User: The target is a NusG-like N-terminal domain-containing protein from Flavobacteriaceae.

Target sequence: MENWYVLYTKPRYEKKVTTKLTELGIAAYCPMLTTKRQWSDRKKLVSTPLISSCIFIHSNENDRANVFQVHGAVRYLFWLGLPAIVKDAEIEAMKLWLQGEIIDAKVKKLQPGDQYDVKEGLFKGKEGIVQEVTKNKLQLILVELGMKITITRGVVNS

Starting binder: GRLYYMSLRFLIAFMEEYYEPIEEFFEGNDDDDGDGEAAQAFFAEFEERMEEFYARLEAEEEEEE

The two are predicted to dock like this:
Amino acid sequence: MENWYVLYTKPRYEKKVTTKLTELGIAAYCPMLTTKRQWSDRKKLVSTPLISSCIFIHSNENDRANVFQVHGAVRYLFWLGLPAIVKDAEIEAMKLWLQGEIIDAKVKKLQPGDQYDVKEGLFKGKEGIVQEVTKNKLQLILVELGMKITITRGVVNS
Amino acid sequence: GRLYYMSLRFLIAFMEEYYEPIEEFFEGNDDDDGDGEAAQAFFAEFEERMEEFYARLEAEEEEEE
């Protein structure tokens, strides 16, 4: 059985570790936030890790330790004495959000209490109740899953 | 029973508030690869803060009944 685990990395090693792990055949994911640095009419794309010093590892228990052959892999995050596990569905939702699919769909028109149908990915066809909408944040309650999902869009630095 | 699962919302919120201590730890210990006694103590303390942060969020959610 494979799970998504959380791995601490040295600061600024998140993508480097992810790349090396992938080259070794280890399933690793480093969520990257692409933002536009705006000054007047100029735009520059900047990509940074969404979560500092953390990446995600999809592995079984027997193979988890293989990540430590890569420089910059520090240790797994523990939750209540056990390695923390993130649900597959949340990882997929984050991937869709970072591709802009969820954020770009009618975010400006949503009000708290609105229903929002997820249009792609593992959550496709799931109903969410909008709980909070701001310029850079959309909070959903996924009714069928009993989960709260807060989607924070990358901020264009001003 | 207690679930092993950690929500991404919780993880993102916690790391956004607490990433600077990690940067400061490694800045002062640049040659440390994270398996020494100091690193073990640091992450043990760090995870205690995580449990306290979780309890605070849980208390806030109870107000929504």

Advisor: All structures and binding changes here are computational predictions, not experimental observations.

User: What does L8→V do to the binder?

Advisor: L8, in the first helix, lies against target F56, V86, E90, I91 and M94. The mutation is predicted to be neutral, so the starting binder remains the template for further designs. Valine reaches only E90 and M94 but keeps the backbone hydrogen bond to E90, suggesting that a smaller hydrophobic residue suffices.

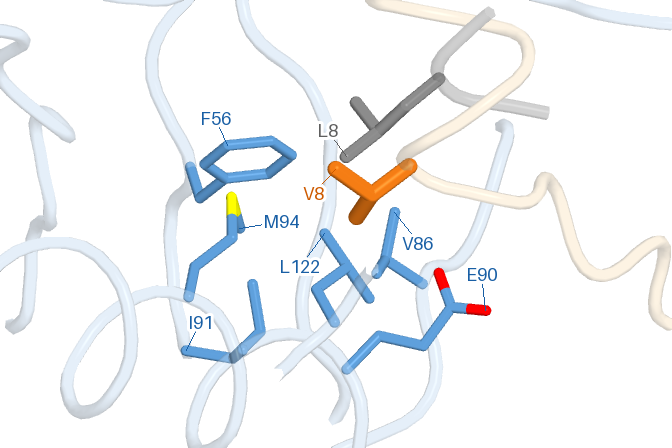
Binder L8→V, with the old side chain gray, the new one orange, and target residues including F56, E90 and M94 blue. Each close-up shows one of several predicted models, with close polar atoms joined by dashes; the discussion ignores those that don't recur across predictions.

User: What about F43→L with E47→R?

Advisor: In the second helix, F43 touches target Y8, V74 and R75, while E47 forms a salt bridge with R75, touches F78 and hydrogen-bonds to its backbone. Computed binding drops sharply. The binder cannot be placed reliably. Arginine may repel target R75, but this design does not separate the two mutations.

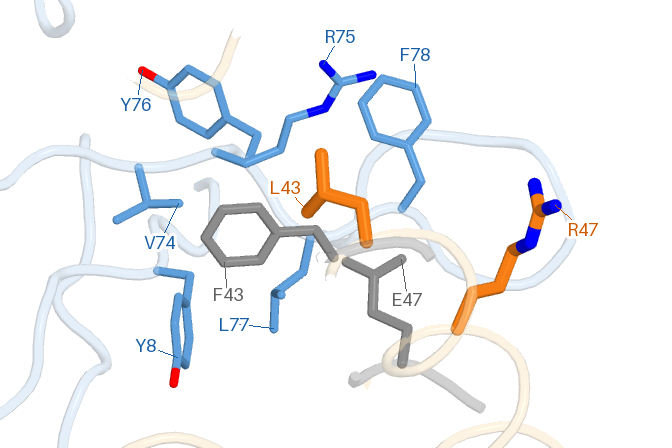
Binder F43→L and E47→R near target Y8, R75 and F78.

User: And M15→E?

Advisor: M15, in the first helix, rests against target I51 and C54. Predicted affinity falls. Glutamate keeps only I51, and binder I22 loses target S53. A charge probably suits this nonpolar patch poorly.

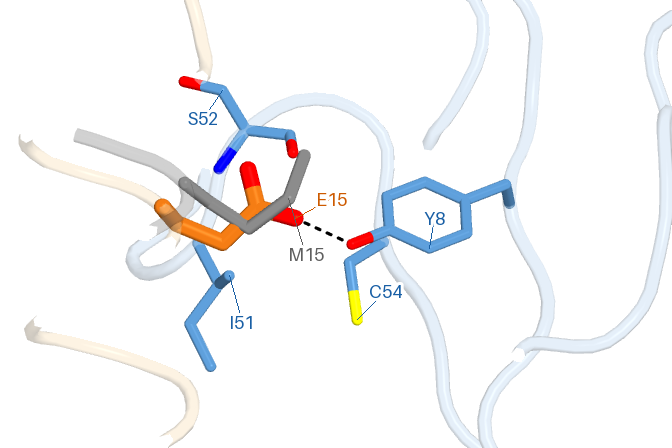
Binder M15→E beside target I51 and C54.

User: How does F10→S fare?

Advisor: F10, also in the first helix, meets target W79. The mutation is predicted to be deleterious. Serine makes no lasting contact, and the binder shifts, losing contacts with target C54 and L80 while gaining others at Y8 and K10. Packing between the two aromatic rings may help hold it in position.

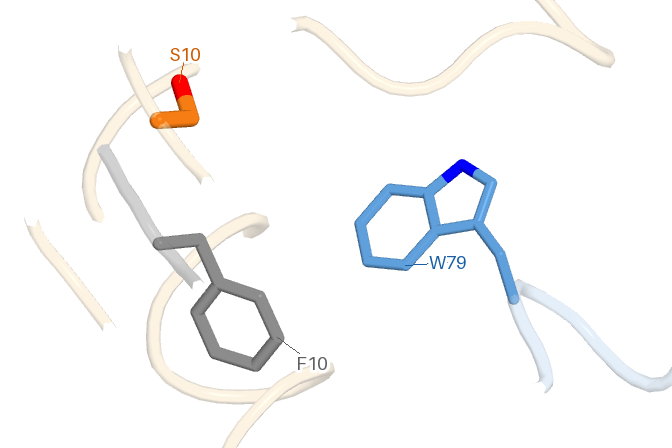
Binder F10→S beside target W79.

User: What happens with Y5→V?

Advisor: Y5, in the opening loop, touches target I85 and K87. Computed binding is essentially unchanged, and the template stays. Valine keeps both partners, so the ring seems dispensable. The loop gains contacts with target L82 and P83, while the first helix loses I91 and C54.

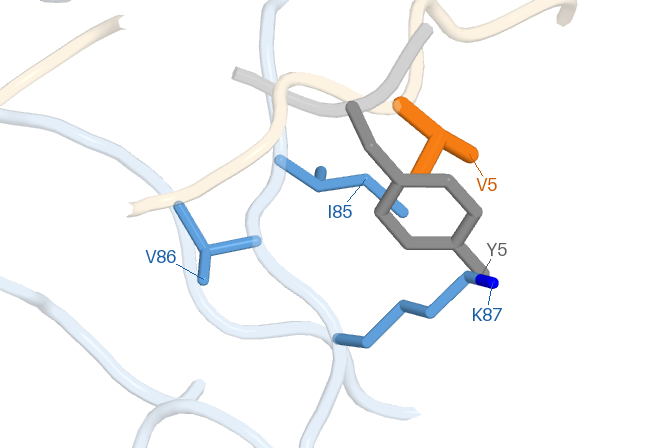
Binder Y5→V alongside target I85, V86 and K87.

User: What if F26→I is paired with E47→F?

Advisor: F26, late in the first helix, contacts target K10, P11 and V74, and binder E47 engages R75 and F78. The result is a large predicted loss, with no dependable bound arrangement. Phenylalanine cannot make glutamate's polar bonds, though removing the ring at 26 could also matter.

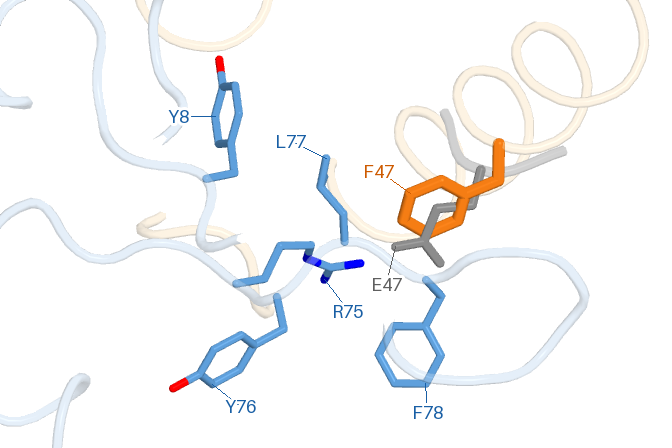
Binder E47→F near target R75 and F78.

User: And E47→D alone?

Advisor: This shortens the acidic side chain facing target R75 and F78 by one carbon. Predicted affinity rises greatly, and this design becomes the template. Aspartate keeps those interactions, adds a hydrogen bond to target Y8 and touches L77. Elsewhere, binder Q40 meets target R75 and binder E51 bonds to the target L80 backbone, although the first helix gives up contacts with I91 and V74. The shorter acid probably lets the second helix sit more snugly.

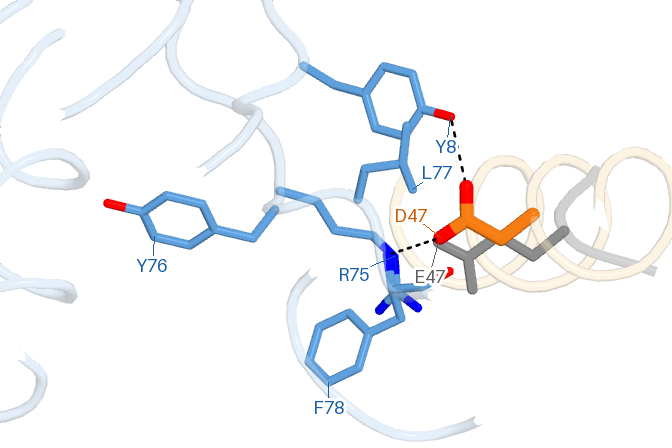
Binder E47→D among target Y8, R75, L77 and F78.

User: How about Q40→Y with E51→R?

Advisor: Both sit in the second helix. Q40 touches target R75 and bonds to the V74 backbone; E51 lies against target W79 and L80 and bonds to the L80 backbone. Computed binding goes down. Tyrosine still meets R75, but arginine only grazes its neighbors and both hydrogen bonds disappear. Either loss could be responsible.

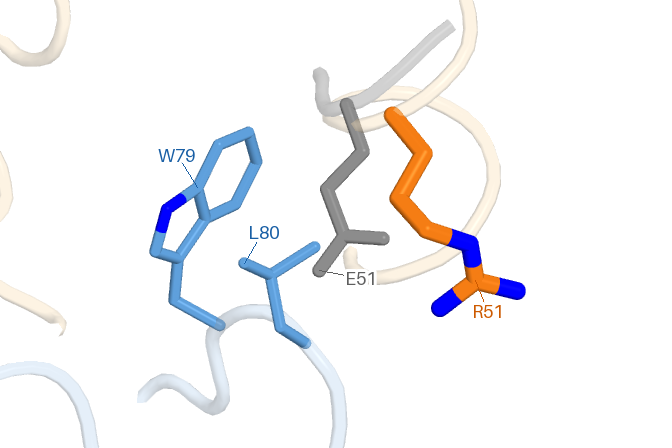
Binder E51→R near target W79 and L80, with the old binder superimposed on the new pose.

User: What do L8→F and D47→S do together?

Advisor: Binder L8 occupies the patch around target F56 and M94, while D47 links target Y8, R75, L77 and F78. The pair is predicted to be highly damaging. Phenylalanine adds target I51 and I91, but serine merely brushes F78. Losing aspartate's polar network plausibly outweighs the added packing, though neither mutation is isolated.

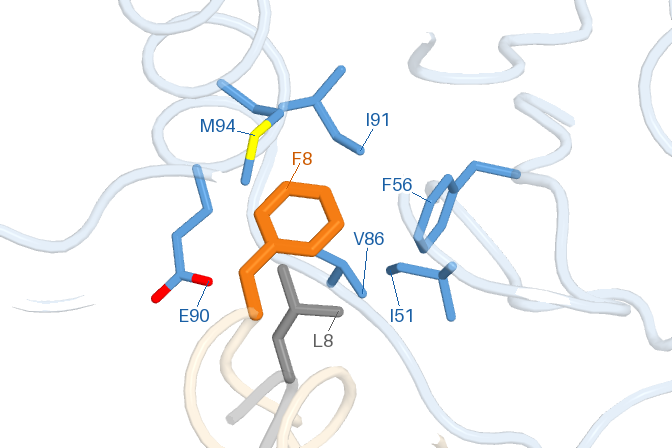
Binder L8→F among target I51, F56, I91 and M94.

User: What about E51→D?

Advisor: Binder E51 spans target W79 and L80. Predicted affinity falls steeply. Aspartate keeps the L80 contact and backbone bond but misses W79, and binder D47 loses target L77. Glutamate's extra reach appears useful here, so the shortening favored at 47 does not carry over to the next helical turn.

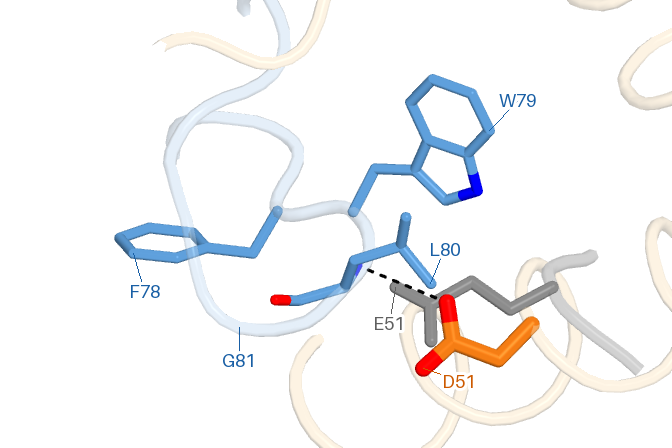
Binder E51→D beside target W79 and L80.

User: And F43→Y with E51→W?

Advisor: F43 sits against target Y8, V74 and R75, and E51 against target W79 and L80. This design gives a predicted loss. Tyrosine gains a hydrogen bond to the target T9 backbone but leaves R75. Tryptophan touches L80 without bonding to it and loses W79. The cost could come from either position.

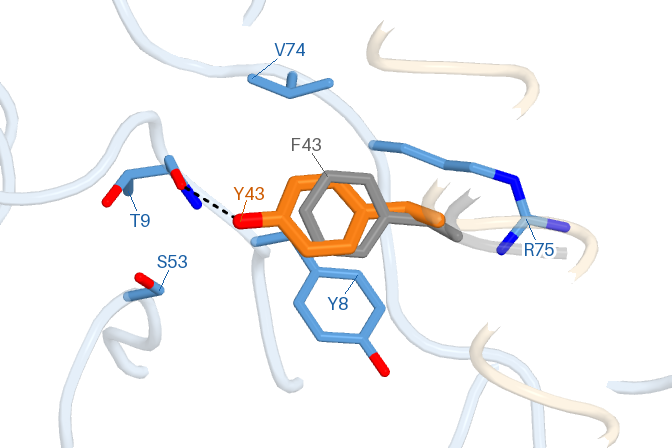
Binder F43→Y near target Y8, T9 and V74.

User: How does L8→H turn out?

Advisor: In the template, L8 contacts target F56, V86, E90 and M94. Computed binding goes down substantially. Histidine adds a hydrogen bond to E90 and reaches target W97, but leaves F56 and V86. Since valine loses those same contacts without a predicted penalty, histidine's polarity or shape is the likelier problem.

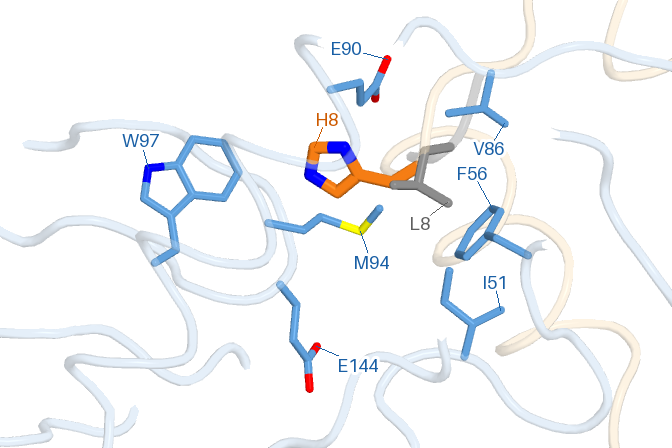
Binder L8→H among target F56, E90, M94 and W97.

User: What about Y5→F plus Y54→L?

Advisor: Y5 lies along target I85 and K87, and Y54, in the second helix, touches target W79. Together the mutations are predicted to be strongly deleterious. Both new residues keep those partners, and only binder Q40's packing with target R75 is lost, so the contacts explain little. Position 5's tolerance of valine casts suspicion on Y54→L, without proving it responsible.

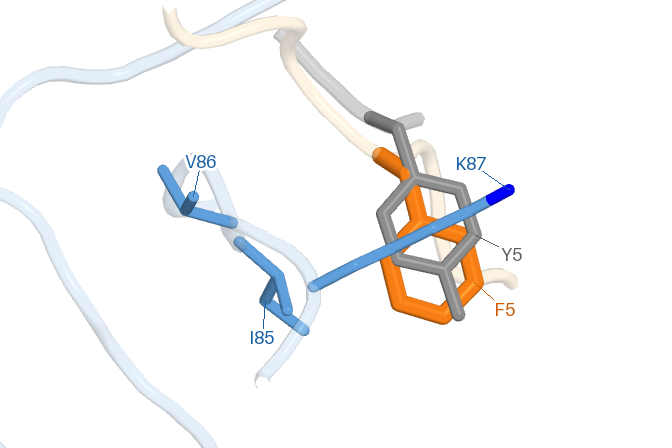
Binder Y5→F alongside target I85 and K87.

User: What does F43→D do?

Advisor: It replaces the ring that meets target Y8, V74 and R75. Predicted affinity plunges, and no trustworthy placement emerges. Burying a small charged group where a large hydrophobic one sits is probably costly.

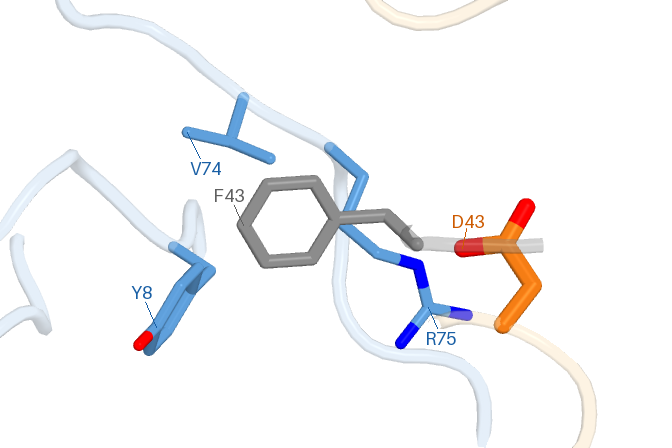
Binder F43→D near target Y8, V74 and R75.

User: And A44→L with Y54→W?

Advisor: A44, in the second helix, hardly reaches target R75, while Y54 rests on target W79. The pair is predicted to be tolerated, with no clear gain, so the template stays. Leucine remains peripheral and tryptophan keeps the W79 contact, consistent with position 54 accepting another aromatic ring.

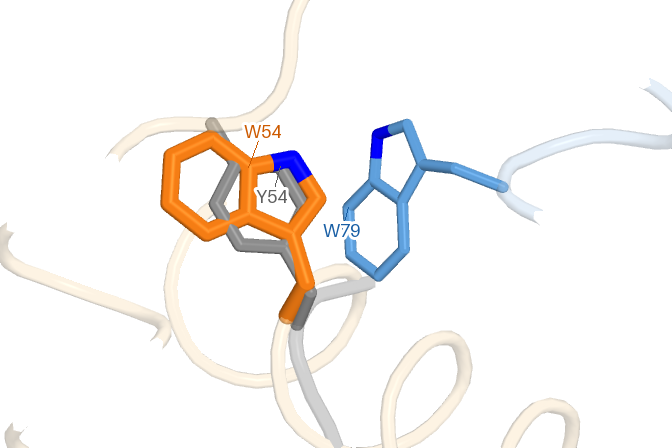
Binder Y54→W beside target W79.

User: What happens with L11→D?

Advisor: L11, in the first helix, nestles against V6 and F56 on the target's strands. There is a severe predicted loss, and the binder's position becomes uncertain. These nonpolar partners likely offer nothing to compensate for stripping water from a carboxylate.

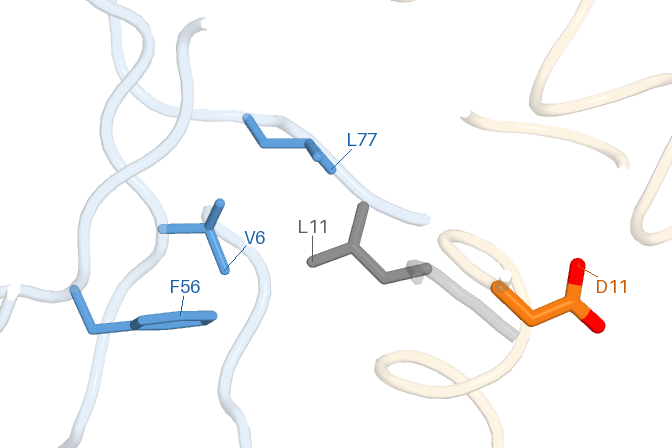
Binder L11→D near target V6 and F56, with the variant overlaid on the earlier design's pose.

User: How does F43→L do by itself?

Advisor: The original ring contacts target Y8, V74 and R75. Computed binding goes down, though less than with aspartate. Leucine retains these partners, while binder Q40 stops packing against R75. Hydrophobic character seems to do part of the job, with phenylalanine's broad, flat ring fitting better.

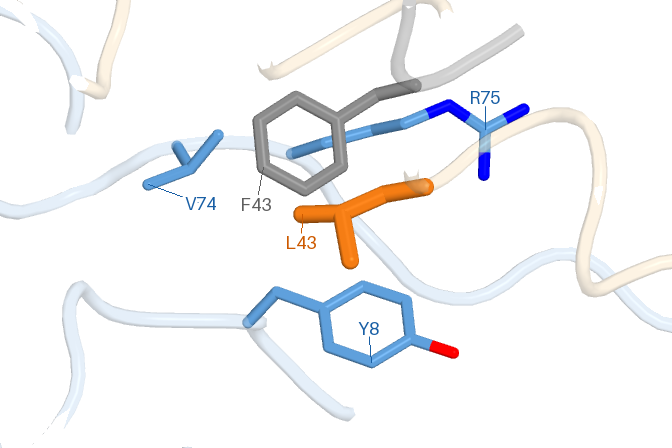
Binder F43→L among target Y8, V74 and R75.

User: What about Y4→G with A13→Y?

Advisor: Y4, in the opening loop, touches target L80 and L82; A13, in the first helix, has no persistent target contact. The pair is predicted to be beneficial and is carried into the template. Glycine forms a backbone-to-backbone hydrogen bond with target I85, binder Q40 gains a hydrogen bond to target R75, and Y13 finds no stable partner on the target. Glycine's flexibility may let the loop align better, but the gain cannot be assigned to either mutation alone.

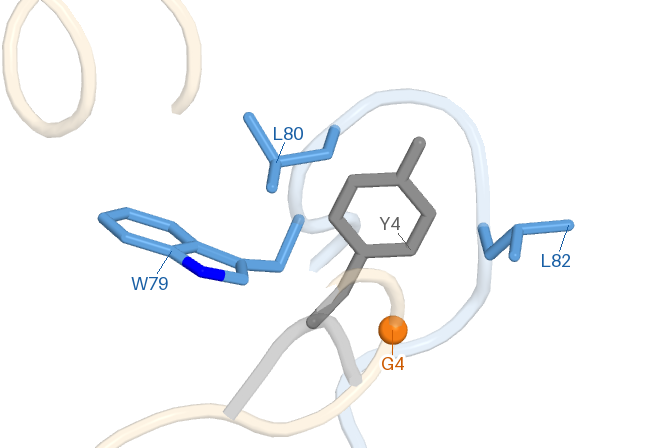
Binder Y4→G near target W79, L80 and L82.

User: Which design is best overall?

Advisor: The one carrying Y4→G, A13→Y and E47→D, whose predicted binding is far better than the starting binder's and whose interface is modelled with confidence.

Its sequence: GRLGYMSLRFLIYFMEEYYEPIEEFFEGNDDDDGDGEAAQAFFAEFDERMEEFYARLEAEEEEEE

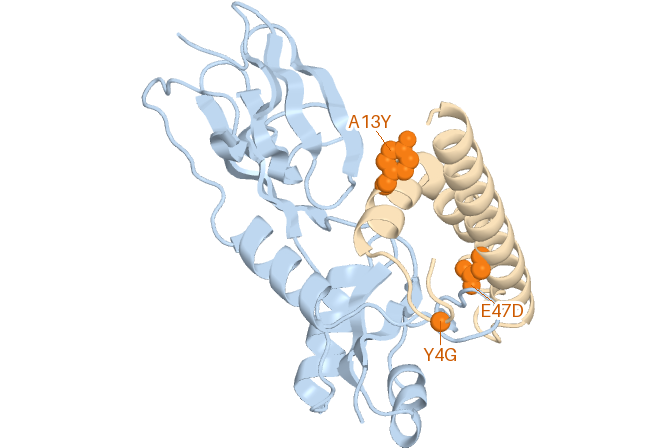
The whole final complex, with the target pale blue, the binder pale orange, and side chains that differ from the start as orange spheres.

User: What does this target want from a binder?

Advisor: The predictions favor hydrophobic packing combined with acids of the right length. Binder position 47 does best with aspartate, which hydrogen-bonds to target Y8 and the F78 backbone near R75. Position 51 prefers the longer glutamate, which reaches both target W79 and the L80 backbone.

Along the binder's first helix, they favor nonpolar residues facing target V6, I51, C54, F56 and M94: leucine or valine at 8, leucine at 11 and methionine at 15. Phenylalanine is preferred at 43, against target Y8 and V74, and target W79 appears best served by phenylalanine at 10 and probably an aromatic residue at 54. The opening loop pairs with the target I85 backbone, accepts valine at 5 and may benefit from glycine at 4.

The predictions argue against acids at binder positions 11, 15 and 43, histidine at 8, serine at 10, leucine at 43 and aspartate at 51. They also disfavor every design here that removes the acid at 47 or 51, although each of those carries a second mutation.